Scientist: A phenylalanine on a target helix lies against the binder's first helix, with a tyrosine nearby. The target is a SpoIIAA-like protein from Pontibacter arcticus, and our minibinder has 64 residues, so any higher residue number is the target's.

Target: MYLVIHETPFVEVAHVNRAEALIIRWKVQPDDCSFRETYLKCSEYVMANQPLTYFCTDLTLIGSLEREYEAWLAIEFYPEFYRKIQKTIYAAVVFSEDHFKALIVNYQLPADSQAHAAIHFNYFTSQEEAWFWLESIKKGHDTAVLPMAHEFLI

Starting binder: NSSEATFFFKMQILMSMMQVAKAMIFKALESGDEDDEEIIEKNLEKYEKLRELAKELKESYLNQ

The two are predicted to dock like this:
């Protein structure tokens, strides 16, 4: 079952029932309001319906997001969301192959970068890989955990 | 050391993706499903591309 819970010209968000996950599919580079509205709608849905802790964010059509948007996620959204659900969050991020390669070449970790213990990220260049990883997590397989992805989405 | 931390972080990402590609291959081989041949071929290619990128990253880091 695939239930669209939020859709705009910028984004589609859906609940993928079999995966017990939300998928966020960015269609067009968002402005600040659209970005924040999307994540707040995800929080509203989880709080009202089902405490989902698995997320897939598909960036294959738009490349990177603004650095300020990712800072808002790290500083304001995810801490508050974790406080409400009190469960570890697993988030797969999907890049195009070209964008991913550019990130590997150019990205630099900030000197003050810190891992957030409640949010576990992993990175892929296809949704099939992302869904496979999330399913492995649910089955209790050990997987590497990575810092919050906000620095990659610049 | 920021340069060292960046290198290890990137290597963790690449190794994690290679592990996932390998696991997908093994799952497809266990199933024996004929439709899984495309999955095997695609993930073998992905694995090799990631291995080459990791080699390039390591060489770049060691030469700075």
């Amino acid at each position: 079952m695939y239930l669209v819970i939020h859709e705009t010209p910028f984004v589609e968000v859906a609940h993928v029932n079999r995966a017990e996950a939300l998928i966020i599919r960015w269609k067009v580079q968002p402005d600040d309001c659209s970005f924040r509205e999307t994540y707040l709608k995800c929080s509203e849905y989880v709080m009202a319906n089902q405490p989902l802790t698995y997320f897939c964010t598909d960036l294959t059509l738009i490349g990177s997001l603004e650095r300020e948007y990712e800072a808002w996620l790290a500083i304001e959204f995810y801490p508050e969301f974790y406080r409400k659900i009190q469960k570890t969050i697993y988030a797969a991020v999907v890049f195009s192959e070209d964008h991913f390669k550019a990130l590997i070449v150019n990205y630099q970790l900030p000197a003050d970068s810190q891992a957030h213990a409640a949010i576990h990220f992993n990175y892929f260049t296809s949704q099939e890989e992302a869904w496979f990883w999330l399913e492995s997590i649910k089955k209790g397989h050990d997987t590497a955990v990575l810092p919050m992805a906000h620095e990659f989405l610049i | 050391n920021s340069s060292e931390a960046t290198f290890f972080f990137k290597m963790q990402i690449l190794m994690s993706m290679m592990q996932v590609a390998k696991a997908m291959i093994f799952k497809a081989l266990e199933s024996g499903d004929e439709d899984d041949e495309e999955i095997i071929e695609k993930n073998l290619e992905k694995y090799e591309k990631l291995r080459e990128l990791a080699k390039e990253l390591k060489e770049s880091y060691l030469n700075q």

Colleague: That phenylalanine is F100. All structures and binding outcomes here are computed, not measured.

Scientist: Is M17R a gain, a loss or neutral for binding?

Colleague: A predicted gain. Methionine, midway along the first helix, rests on F100, Y123 and F124. Arginine keeps those contacts and adds a hydrogen bond to T125 and a salt bridge to E129, although binder K46 loses its own bond to T125. A long, greasy stem with a charged tip probably suits this border between aromatic and polar surface. This variant becomes the parent.

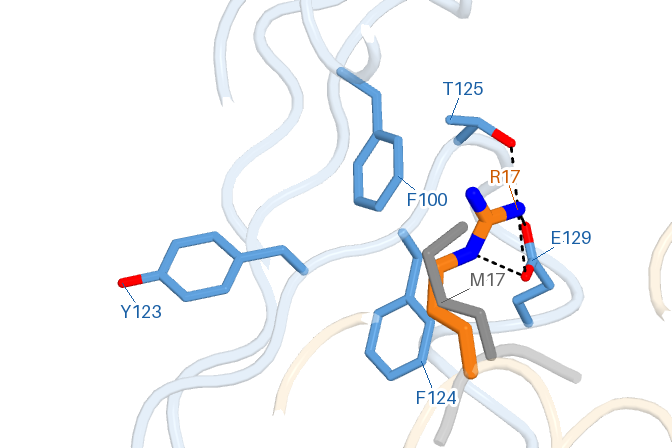
M17R beside target F100, Y123, F124, T125 and E129, with the old side chain gray, the new one orange and target residues blue. These views use one predicted model apiece and draw its polar contacts as dashes; the text goes by what most predictions agree on, which may be fewer bonds.

Scientist: After F9L and A23G, does the binder attach better?

Colleague: Yes, in the prediction. Leucine keeps L109 and trades the ring's contacts with Y107, Y123 and F152 for M148 and H150. Glycine all but gives up alanine's contact with F132. Binder Q12 gains a hydrogen bond to the M148 backbone, I13 reaches P147 and S16 reaches V145, while R17 leaves Y123 and K42 loses a salt bridge to E128. Smaller side chains may let the target's C-terminal loop settle closer, but neither change can be credited alone. Both join M17R in the parent.

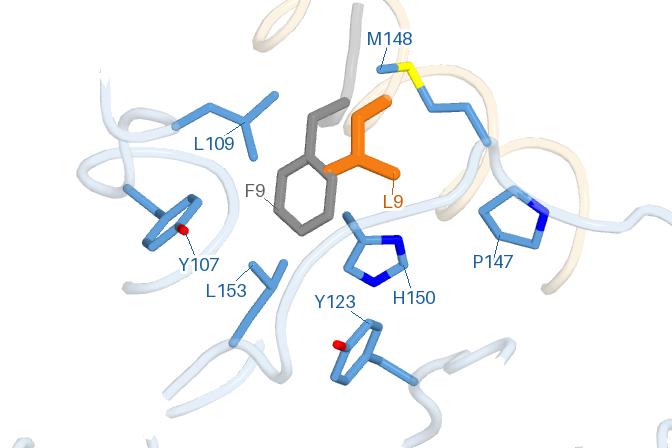
F9L near target Y107, L109, Y123, M148 and H150.

Scientist: Is the binder improved by S2Q?

Colleague: It appears not; predicted binding stays level. Both residues hydrogen-bond to the L109 backbone, and glutamine also leans against L109 and A111. Extra contact at the helix tip seems to count for little, so we keep the parent.

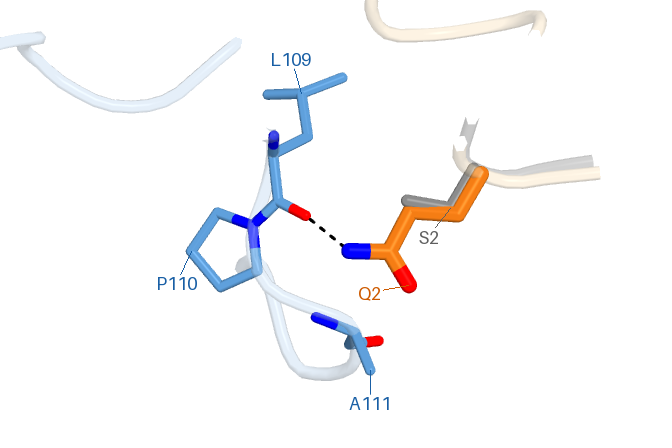
S2Q beside target L109, P110 and A111.

Scientist: Does I13M cost us anything?

Colleague: No, binding is expected to hold. Methionine stays against F100 and Y123 and swaps P147 for I104. R17 and K42 gain salt bridges, but Q12 loses its bond to M148. It looks like an even trade between hydrophobic residues, and the parent stands.

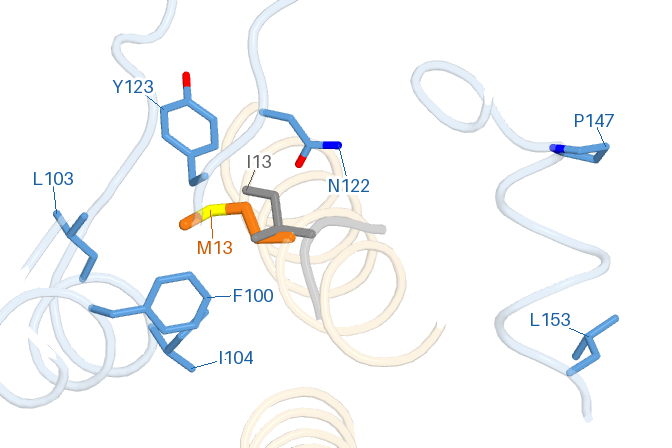
I13M among target F100, I104, Y123 and P147.

Scientist: How would you label S2Q with K22A?

Colleague: A predicted loss. Glutamine keeps the L109 backbone bond and touches A111, while position 22, on the first helix, has no lasting target contact either way. L9 slips off L109 and H150. Since S2Q alone is neutral, K22A or the pairing is the likely cause, though the contacts don't show how.

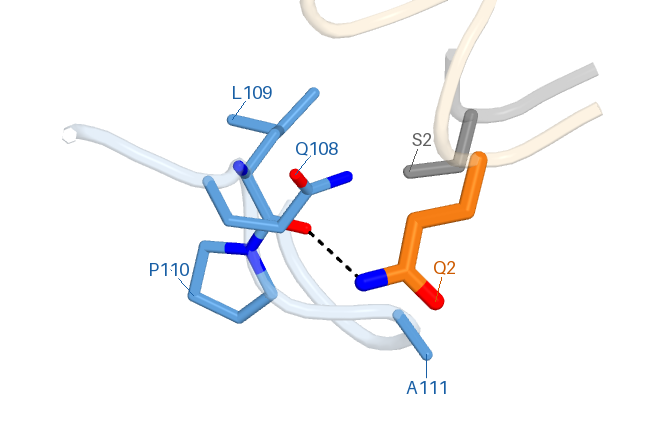
S2Q near target Q108, L109 and A111.

Scientist: Does it attach better with I13M and L44R?

Colleague: No, it is modelled about as before. Methionine again leaves P147, this time meeting L103 and I104 as well as F100 and Y123. Position 44, on the second helix, stays clear of the target, which may be why a charge is tolerated there. Neither change is kept.

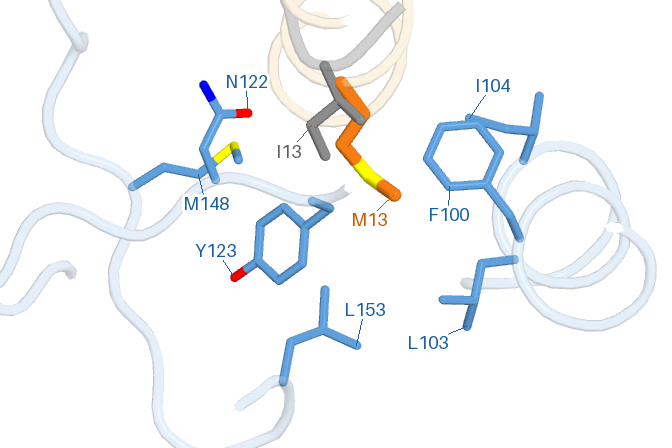
I13M among target F100, L103, I104 and Y123.

Scientist: Is S3E an improvement?

Colleague: Apparently not; the predicted binding is much the same. Serine and glutamate both merely graze Q108, so the new charge has little to work with.

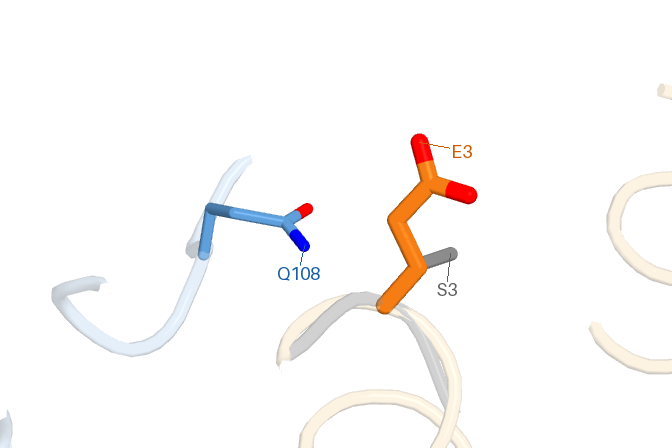
S3E near target Q108.

Scientist: Is there a price for I13E?

Colleague: Yes, a large predicted loss. Isoleucine nestles against F100, Y123 and P147, whereas glutamate finds no stable contact and the binder docks differently. Burying a carboxylate among those rings would strip it of water with little in return, which probably explains why methionine is tolerated and glutamate is not.

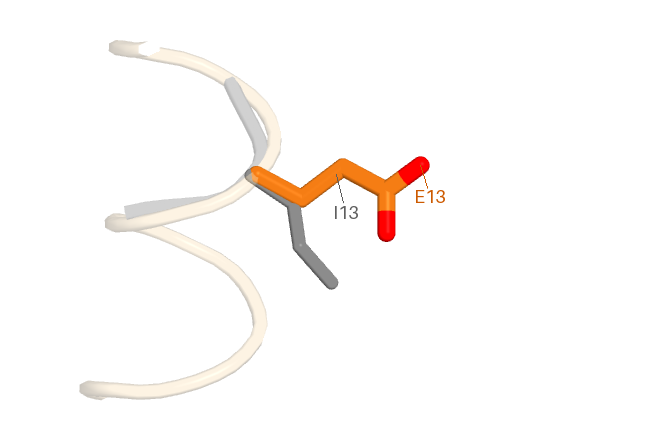
I13E, with the old binder laid onto the new pose and no target residue close enough to draw.

Scientist: Gain, loss or neutral for L14I with L57E?

Colleague: Loss, as computed. Leucine 14 covers F100 and I104, but isoleucine retains only I104. On the second helix, leucine 57 just brushes I104, while glutamate presses against I104 and V105. The binder shifts, and S2 loses its bond to L109. Either the altered branching or an acid against greasy residues could be responsible.

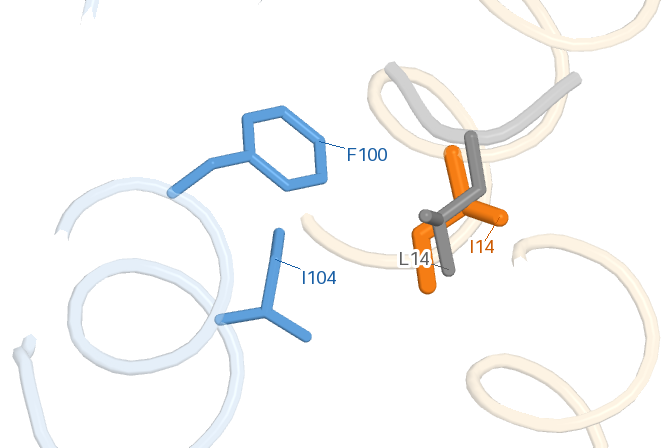
L14I beside target F100 and I104.

Scientist: Does it attach better with L57I alone?

Colleague: No, it is predicted to attach less well. Isoleucine also makes fuller contact with I104 and V105, but L9 loses L109 and M148, and Q12 loses its backbone bond. Both replacements at 57 come with losses near the binder's N-terminus, so leaning harder here may unseat that end.

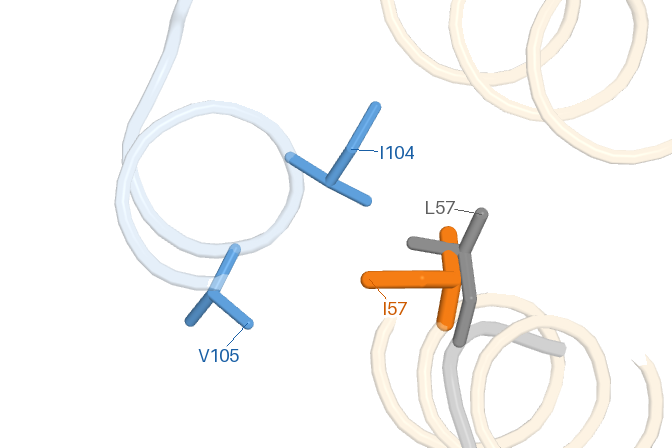
L57I beside target I104 and V105.

Scientist: Does K46I improve it?

Colleague: It appears not; modelled binding worsens. Lysine reaches from the second helix to lie along E129 and form a salt bridge. Isoleucine, short and uncharged, hardly meets it, and contacts with P147 and M148 also go. The missing charge pair is a plausible cause.

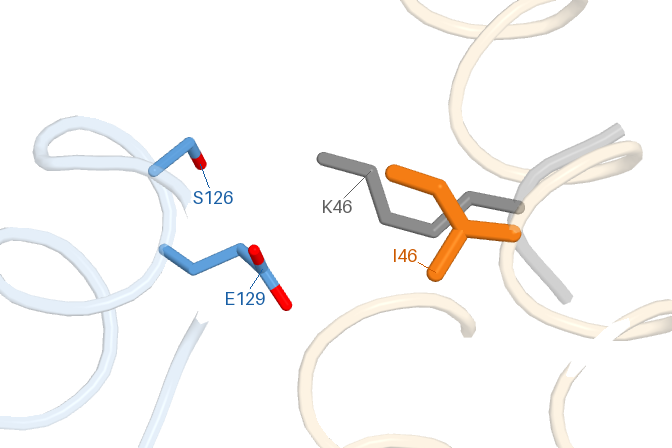
K46I near target S126 and E129.

Scientist: Do we give up anything with I13M and L29E?

Colleague: No, predicted binding holds. Methionine repeats its exchange of P147 for I104, and position 29, late in the first helix, stays off the target with either side chain. The parent remains.

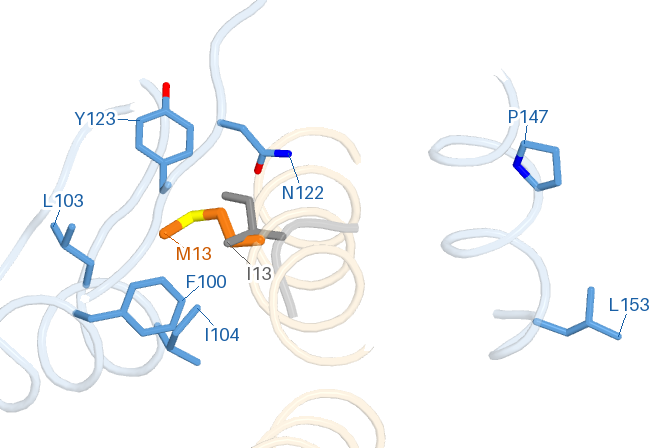
I13M near target F100, I104, Y123 and P147.

Scientist: Which label fits M24N?

Colleague: Loss, and a large one in the prediction. Methionine stretches across E128, E129 and F132. Asparagine holds on to none of them, and the binder takes a different pose. It is probably too short and polar to cover the ring and the glutamate stems.

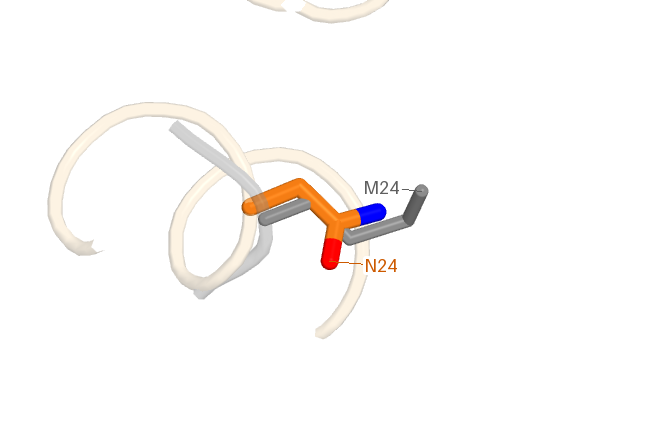
M24N, with the old binder superimposed on the new pose and no target residue near enough to show.

Scientist: After S2Q and K27E, does it attach better?

Colleague: No, about as before, by the prediction. Glutamine again keeps the backbone bond and adds contact with L109 and A111. Lysine 27 rests against F132, while glutamate only skims it, so that contact seems dispensable. We stay with the parent.

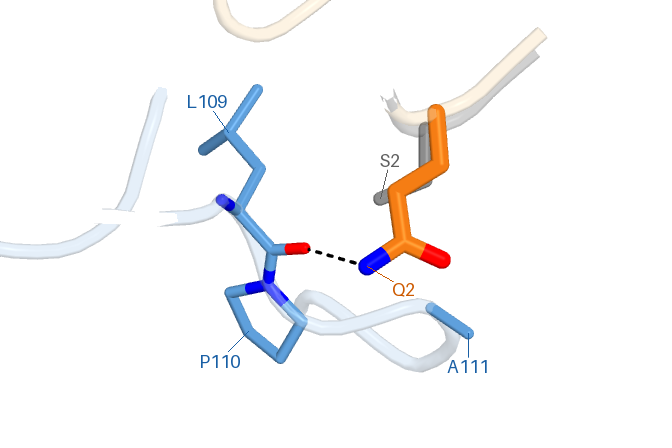
S2Q next to target L109, P110 and A111.

Scientist: Is the binder improved by Q12H?

Colleague: It appears not; binding is expected to weaken. Glutamine lies against P147 and M148 and hydrogen-bonds to the M148 backbone. Histidine touches A144 instead, while I13 loses P147 and S16 loses V145. The stiffer ring may fit this loop poorly. The missing bond is unlikely to be the whole story, since I13M loses it without penalty.

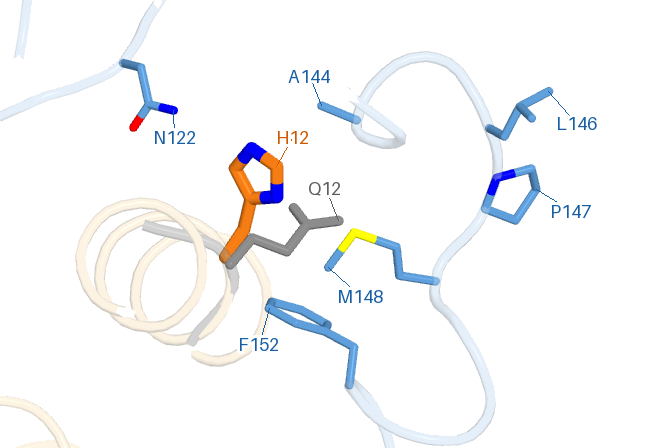
Q12H near target A144, P147 and M148.

Scientist: Do T6N and K27Y cost us anything?

Colleague: Yes, predicted binding falls. Asparagine keeps threonine's contact with Q108 and its bond to the L109 backbone, but drops the hydrogen bond to Q108. Tyrosine rests on F132 as lysine does. The binder shifts, loosening S2 from L109 and L9 from M148 and H150. The lost bond or the bulkier ring might be the cause; this variant cannot separate them.

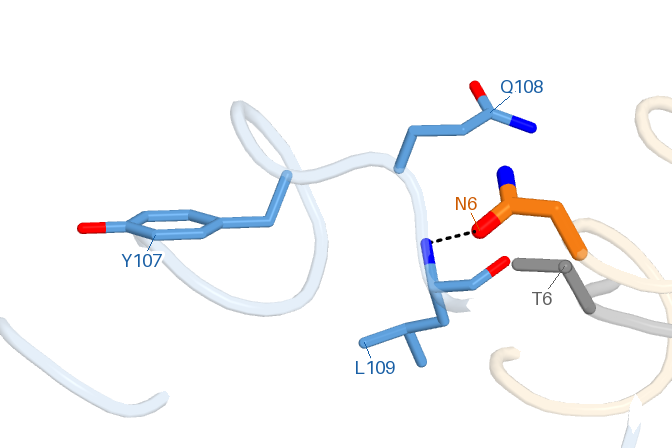
T6N beside target Y107, Q108 and L109.

Scientist: Which design comes out best overall?

Colleague: The one carrying F9L, M17R and A23G. It is predicted to bind better than the start, with a confidently modelled interface.

Final binder: NSSEATFFLKMQILMSRMQVAKGMIFKALESGDEDDEEIIEKNLEKYEKLRELAKELKESYLNQ

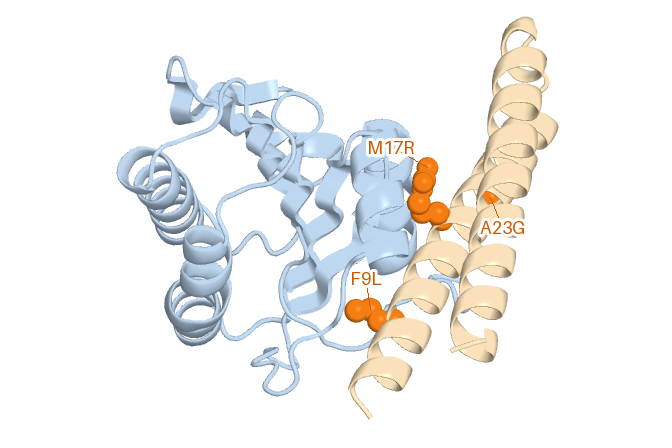
The final complex, with the target pale blue, the binder pale orange and side chains that differ from the start as orange spheres.

Scientist: So what does this target want from a binder?

Colleague: The predictions favor a long helix with hydrophobic anchors: isoleucine or methionine at 13 against F100 and Y123, leucine at 14 against F100 and I104, and methionine at 24 against F132. They favor arginine at 17 and lysine at 46, both pairing with E129. Leucine at 9 and glycine at 23 help as a pair, and glutamine at 12 suits the loop around M148. Serine at 2, threonine at 6 and lysine at 10 bond to the target's backbone between I104 and L109, with glutamine also acceptable at 2.

Above all, the predictions argue against an acid at 13 or a short polar residue at 24. They also disfavor removing the charge at 46, histidine at 12 and pressing position 57 against V105. Positions 3, 29 and 44 appear to accept a charge without benefit, but the variant with K22A warns that a residue away from the target may still matter.